# Tuning a minibinder against a Nif11 domain-containing protein

Our target was a Nif11 domain-containing protein from Cyanophyceae.

Target sequence: MNKQKLLDRAREFGGEARANYRADVITKADRDDLVSAAGLSDWGDFPEDLRRELIAAFAEGYRSESKHYI

Starting minibinder: MSPEEILKEIKKNKDDKEIVGKLINVLIAHALIDPEETLSIAQELLAEGYMDAEAFEYVANPDEIREMMSDDFMEKVEEALKELEAQQ

Here is the predicted structure of the unmutated complex.
Amino acid sequence: MNKQKLLDRAREFGGEARANYRADVITKADRDDLVSAAGLSDWGDFPEDLRRELIAAFAEGYRSESKHYI
Amino acid sequence: MSPEEILKEIKKNKDDKEIVGKLINVLIAHALIDPEETLSIAQELLAEGYMDAEAFEYVANPDEIREMMSDDFMEKVEEALKELEAQQ
Repeated sequence: MNKQKLLDRAREFGGEARANYRADVITKADRDDLVSAAGLSDWGDFPEDLRRELIAAFAEGYRSESKHYI
Repeated sequence: MSPEEILKEIKKNKDDKEIVGKLINVLIAHALIDPEETLSIAQELLAEGYMDAEAFEYVANPDEIREMMSDDFMEKVEEALKELEAQQ
């Protein structure tokens, strides 16, 4: 799985969380999806730097979603 | 803003999803500082229907959630608190 596709998907998850008035923290369900998309077994299998980038992409998506968000 | 004050503000603004959502993020941040009081308040919010199970899970697992929050999460919570206080 290519890194940019994972980042794009995490950003989409953040936008969905904002659109549904959920918290600005990546969920286990979102993490499990990213793990599966990468062909890994669990979140901890990602390199630490990539985990931080995925979390940052989620937050970016959350904060950029719609002009009606907080 | 204390967890008790957050509870009161959520009940006061229960029909404003934007304000409630902002207050929930503030509550999650508070769980990192004072987990016992925050959990007690979150349990009441969950039981009364002001908080969904997903948001409650963040408060109930503060050590786990530190690794999942963005680097600027606390900065954004602080900005949200200033905005909420300015409405008083």

Every structure and binding effect here came from a computer model's assessment of the interface, and none was measured.

## Lys11Glu, Glu18Ala and Asn25Ile

We begin with Lys11Glu, Glu18Ala and Asn25Ile, together predicted to weaken binding greatly. In the binder's second helix, Glu18 had formed a salt bridge with target Arg18, while Asn25 had hydrogen-bonded to the backbone of target Asp24. Lys11, in the first helix, had no steady partner. The mutant could not be placed reliably, perhaps because alanine and isoleucine side chains cannot supply those polar interactions.

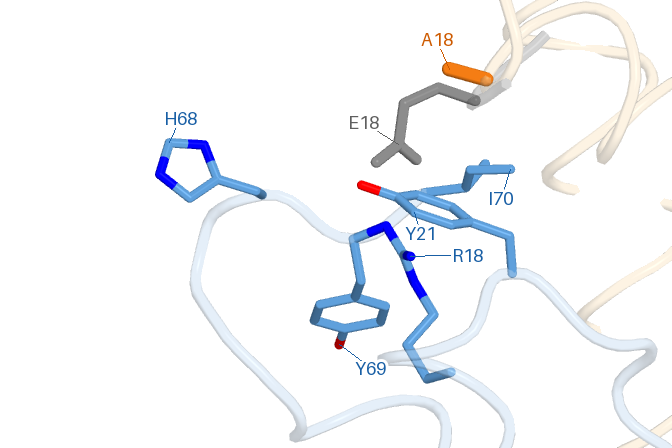
Glu18Ala overlaid on the parent's pose near target Arg18 and Tyr21, with the old side chain gray, the new one orange and target residues blue. These views use one predicted model apiece and draw its polar contacts as dashes; the description keeps to bonds found in a majority of the models.

## Met69Leu and Lys76Ser

Met69Leu with Lys76Ser was predicted to be tolerated, with little net change. The binder's loop residue 69 gave up a backbone hydrogen bond to target Arg52 and only grazed target Asp24, Val25 and Ile55. In the sixth helix, serine lost the lysine's packing against target Arg63. New hydrogen bonds elsewhere, including one from binder Asn25 to target Tyr62, may have offset the losses. The parent sequence stayed.

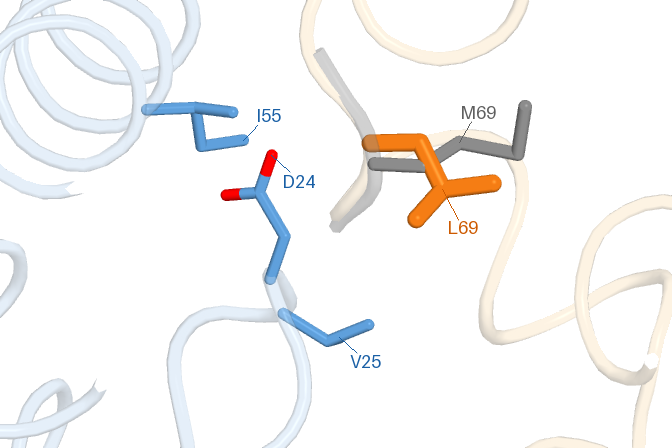
Met69Leu beside target Asp24, Val25 and Ile55.

## Ile65Val, Asp72Asn and Phe73Ile

The predicted effect of Ile65Val, Asp72Asn and Phe73Ile was strongly negative. On the binder, Ile65 had brushed target Val25, Asp72 had paired with target Arg63, and Phe73 had rested against target Asp24 and Val25. Removing a charge and an aromatic ring together could explain why no dependable complex emerged, though we cannot divide the blame.

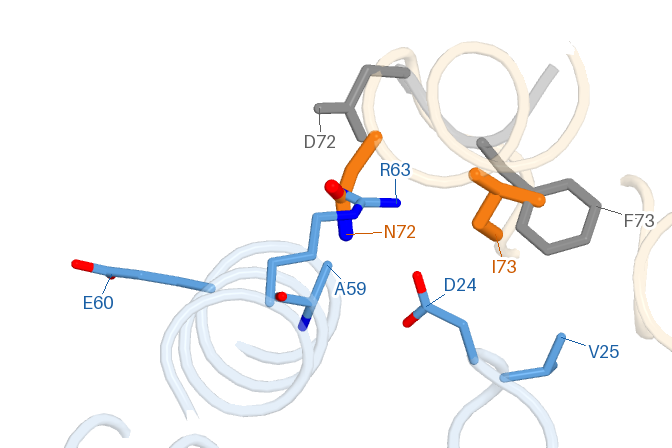
Phe73Ile and Asp72Asn superimposed on the parent's pose, with target Asp24, Val25 and Arg63.

## Lys22Tyr, Tyr58Val and Met69Asp

A mutant carrying Lys22Tyr, Tyr58Val and Met69Asp was expected to be a much weaker binder, and its position was uncertain. From the binder's fourth helix, Tyr58 had covered target Ala23, Val25 and Thr27 and hydrogen-bonded to the Val25 backbone. Valine offered less reach, while aspartate at 69 probably brought charge to a greasy patch. Binder Lys22 had lacked a lasting contact.

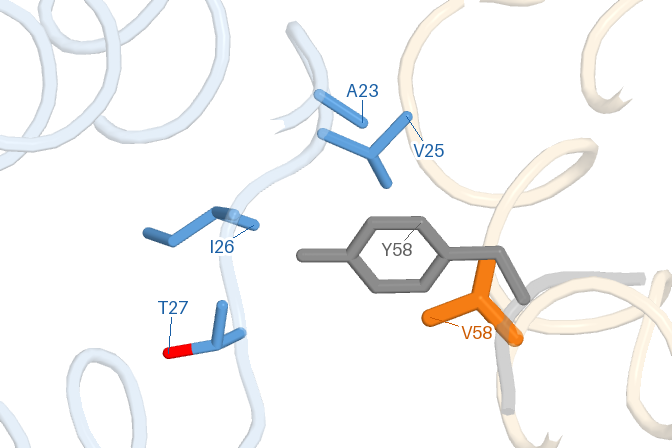
Tyr58Val laid onto the parent's pose beside target Ala23, Val25, Ile26 and Thr27.

## Lys17Pro

On its own, Lys17Pro was predicted to be very damaging. The binder's lysine had leaned on target Tyr21, and with proline the model found no convincing arrangement. Proline lacks that long side chain and restricts the backbone, so it may have both removed packing and disturbed the second helix.

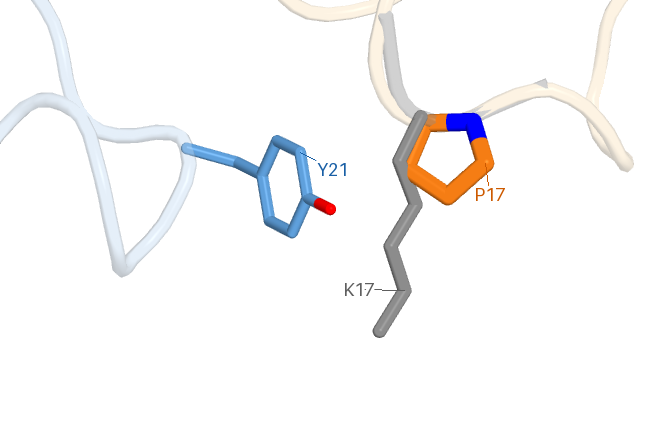
Lys17Pro overlaid on the parent's pose next to target Tyr21.

## Lys22Ala, Asn25Leu and Phe73Leu

Combining Lys22Ala, Asn25Leu and Phe73Leu was predicted to weaken binding sharply. Binder Lys22 had no regular contact to lose, but Asn25 and Phe73 had both met target Asp24. Leucine could reproduce neither the amide's hydrogen bond nor the ring's flat face, a plausible reason why the mutant had no well-defined pose.

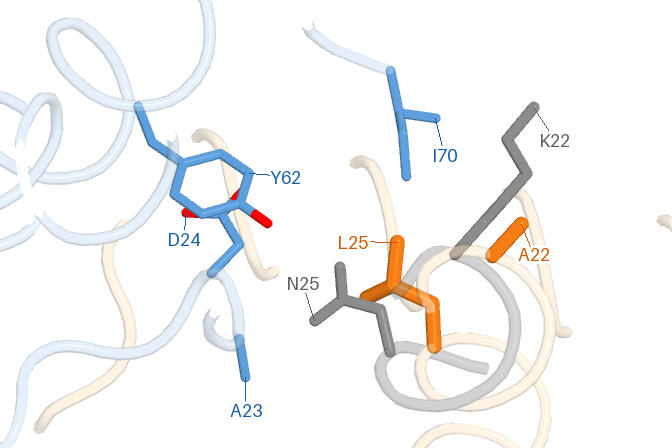
Asn25Leu and Lys22Ala superimposed on the parent's pose, with target Ala23, Asp24 and Tyr62.

## Ala47Lys

Ala47Lys was predicted to be harmful. This alanine sat in the binder's third helix without a steady target contact, yet the mutant could not be docked with confidence. The contacts did not explain the result.

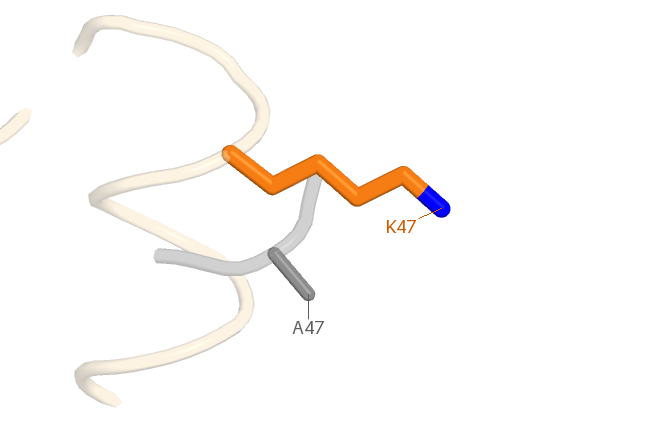
Ala47Lys, with no target residue close enough to be drawn.

## Met69Leu and Phe73Leu

For Met69Leu paired with Phe73Leu, the predicted effect was heavily negative, leaving no trustworthy pose. Binder residue 69 had bonded through its backbone to target Arg52, and Phe73 had lain against target Asp24 and Val25. Since Met69Leu had seemed harmless in another pairing, suspicion fell on the missing ring, although Phe73Leu was never tried alone.

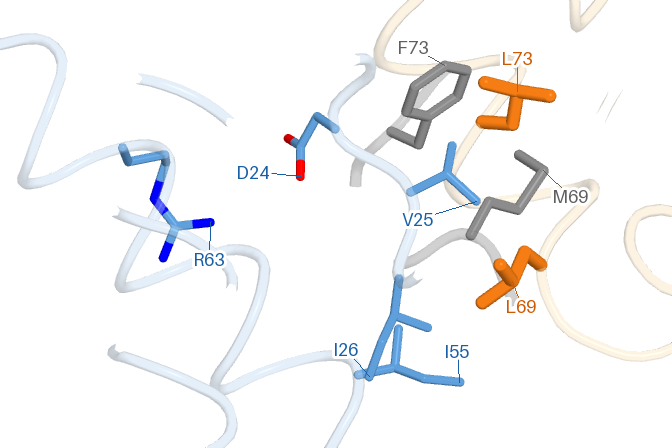
Met69Leu and Phe73Leu near target Asp24, Val25, Ile55 and Arg63.

## Met68Phe and Phe73Tyr

Met68Phe together with Phe73Tyr was predicted to strengthen binding. In the binder's fifth helix, phenylalanine took over the methionine's contacts with target Ile26, Arg31 and Trp43. Tyrosine at 73 kept the packing on target Asp24 and Val25, and binder Asn25 gained a hydrogen bond to target Tyr62.

With the same partners at both substituted positions, any benefit may have come from fit: a rigid ring could suit the surface by target Trp43 better than a flexible chain. Neither substitution was isolated, and both entered the parent sequence.

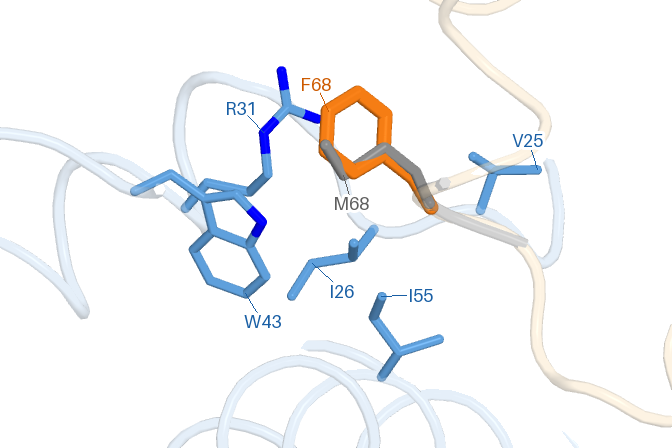
Met68Phe among target Val25, Ile26, Arg31, Trp43 and Ile55.

## Gly21Ser, Met69Leu and Lys76Ser

Next came Gly21Ser, Met69Leu and Lys76Ser, a set predicted to be advantageous. In the binder's second helix, Ser21 touched target Tyr21, where glycine had made no steady contact. Leu69 preserved both the packing on target Val25 and the backbone bond to target Arg52. Ser76 hydrogen-bonded to target Arg63, replacing a lysine that had held positive charge beside that arginine. Meanwhile, binder Asp52 lost its salt bridge to target Arg22, and binder Tyr58 left target Thr27.

Met69Leu and Lys76Ser had earlier made little difference, so Ser21, the new aromatic background, or both may have mattered. All three were carried forward.

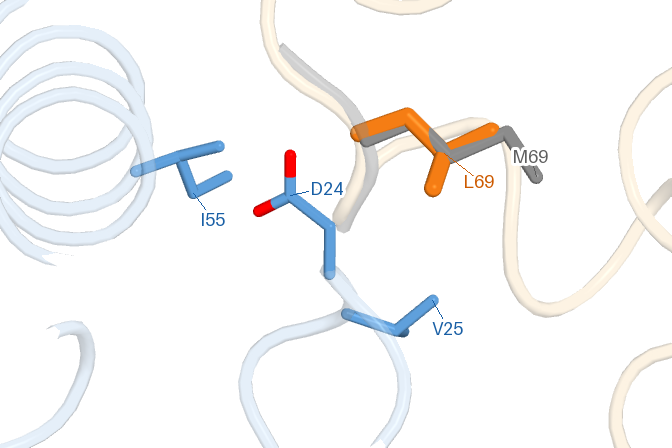
Met69Leu with target Asp24, Val25 and Ile55.

## Tyr58Val

Tried alone, Tyr58Val was expected to give a weaker binder. Valine still reached target Val25 but lost the tyrosine's contact with target Ala23. Binder Ile28 picked up packing on that same Val25, apparently too little to compensate. A small branched side chain probably could not span this stretch of target loop.

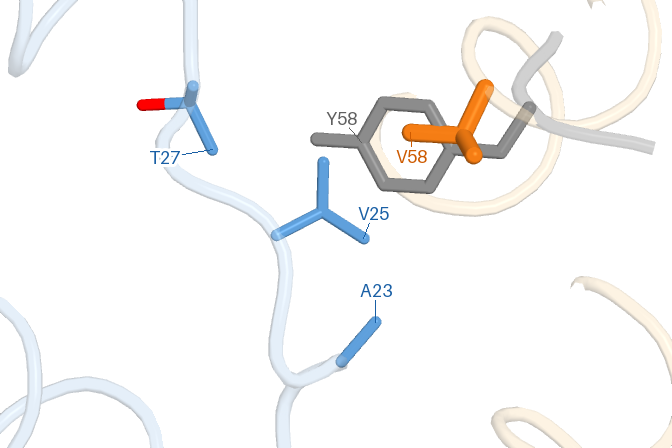
Tyr58Val facing target Ala23, Val25 and Thr27.

## Glu18His, Phe68Glu and Tyr73Arg

Glu18His, Phe68Glu and Tyr73Arg were jointly predicted to be severely damaging, and the mutant's placement was unreliable. Histidine removed the binder's negative charge opposite target Arg18. Glutamate replaced the ring lying on target Ile26, Arg31 and Trp43, and arginine replaced the one on target Asp24. Although target Arg31 and Asp24 offered opposite charges, these sites may have needed packing more than ion pairs.

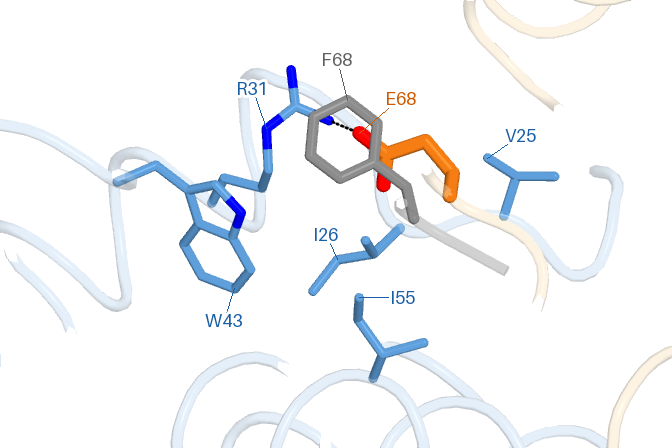
Phe68Glu modelled near target Ile26, Arg31, Trp43 and Ile55.

## Tyr58Glu

With Tyr58Glu, the predicted effect was markedly negative. Like valine, the binder's glutamate kept target Val25 and lost target Ala23. Binder Ser21 gained a hydrogen bond to the backbone of target Arg22, and binder Asn25 packed on Ala23, seemingly without making up the loss. Putting charge against a nonpolar surface could explain why glutamate fared worse than valine.

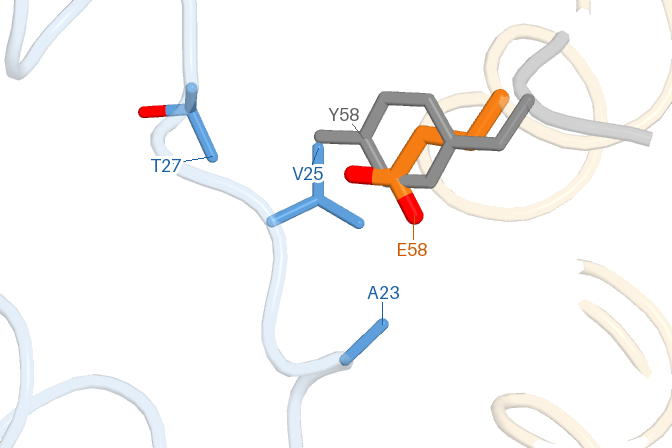
Tyr58Glu beside target Ala23, Val25 and Thr27.

## Glu67Ala and Leu69Phe

The Glu67Ala and Leu69Phe mutant was expected to be a far weaker binder. Both binder positions lost their backbone hydrogen bonds to target Arg52. Ala67 made only glancing contact with target Ile55, Phe69 remained on target Val25, and neighbouring binder Phe68 slipped off target Ile26. Side-chain substitutions leave those backbone groups intact, so the segment had probably shifted, perhaps crowded by the larger ring.

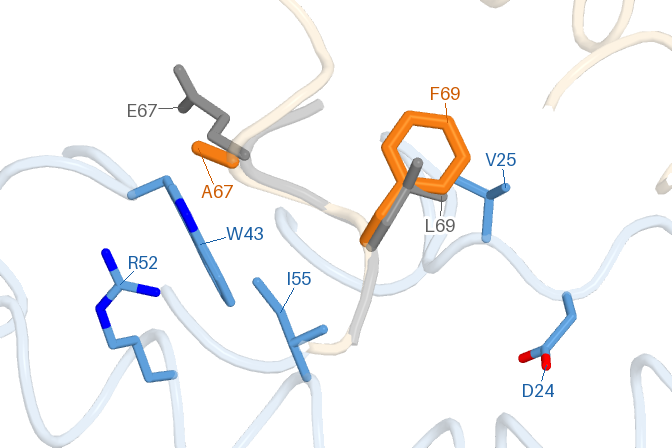
Leu69Phe and Glu67Ala with target Val25, Trp43, Arg52 and Ile55.

## Lys22Asp and Asn25Trp

Lys22Asp plus Asn25Trp was predicted to be very harmful, with no credible complex to inspect. Binder Lys22 had only skimmed target Arg18, whereas Asn25 had linked the backbone of target Asp24 with target Tyr62. An acid near arginine looked reasonable, but bulky tryptophan was unlikely to reproduce the small amide's hydrogen bonds.

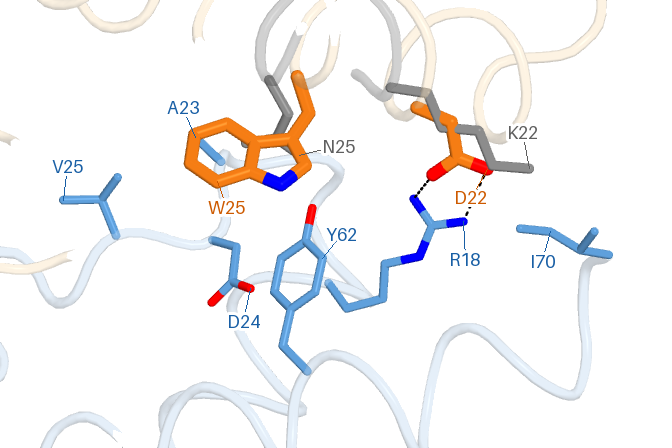
Asn25Trp and Lys22Asp overlaid on the parent's pose, with target Arg18, Asp24 and Tyr62.

## Ile65Thr

The single substitution Ile65Thr was predicted to strengthen binding greatly. In the binder's fifth helix, isoleucine had made no steady target contact in the parent sequence, while threonine packed on target Val25. The smaller, still branched side chain may have allowed a closer fit, though this modest change did not fully explain so large an effect. Binder Lys22 also came near the like-charged target Arg18, normally an unfavourable pairing. Thr65 joined the parent sequence.

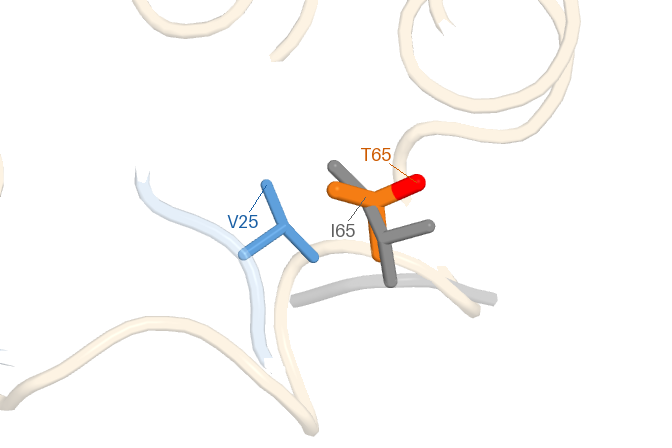
Ile65Thr next to target Val25.

## Phe68Thr and Leu69Phe

Phe68Thr with Leu69Phe was predicted to weaken binding drastically, and no reliable pose remained. Threonine at binder position 68 was probably too small to cover target Ile26, Arg31 and Trp43 as the ring had. Phenylalanine at 69 may again have disturbed a loop that had touched target Val25 and bonded to target Arg52. Neither substitution was kept.

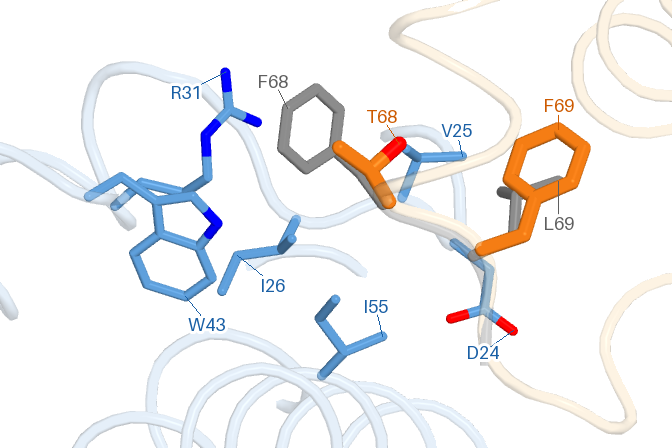
Phe68Thr and Leu69Phe superimposed on the parent's pose, with target Val25, Ile26, Arg31 and Trp43.

## The resulting design

The best design carried Gly21Ser, Ile65Thr, Met68Phe, Met69Leu, Phe73Tyr and Lys76Ser. It had a confidently modelled interface and was expected to be a much stronger binder than the starting design.

Final sequence: MSPEEILKEIKKNKDDKEIVSKLINVLIAHALIDPEETLSIAQELLAEGYMDAEAFEYVANPDETREFLSDDYMESVEEALKELEAQQ

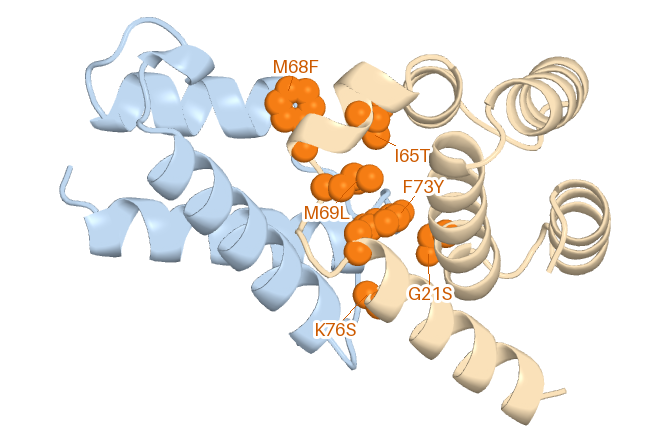
The whole final complex, with the target pale blue, the binder pale orange and side chains that differ from the start as orange spheres.

## What this target wants

The predictions favoured close packing around the target loop from Tyr21 to Ile26. Single substitutions gave the clearest lessons about the binder: tyrosine at 58 over target Ala23 and Val25, small threonine at 65 against that valine, and lysine rather than proline at 17 beside target Tyr21. Grouped substitutions supported phenylalanine at binder position 68 by target Ile26, Arg31 and Trp43, leucine or methionine at 69, and an aromatic ring at 73 against target Asp24.

Around that core, the favoured model paired binder Glu18, Asp71 and Asp72 with target Arg18, Arg52 and Arg63, respectively. The binder backbone at 67 and 69 also held target Arg52. Small polar binder residues completed the interface: Asn25 bridging target Asp24 and Tyr62, Ser21 against target Tyr21, and Ser76 bonded to target Arg63.

The predictions argued against shrinking or charging the binder's aromatic positions, making Asn25 hydrophobic, neutralising Glu18 or Asp72, and placing phenylalanine at 69, though most of that evidence came from combined substitutions. They also disfavoured lysine at 47, so even a position away from the interface could not be assumed free to change.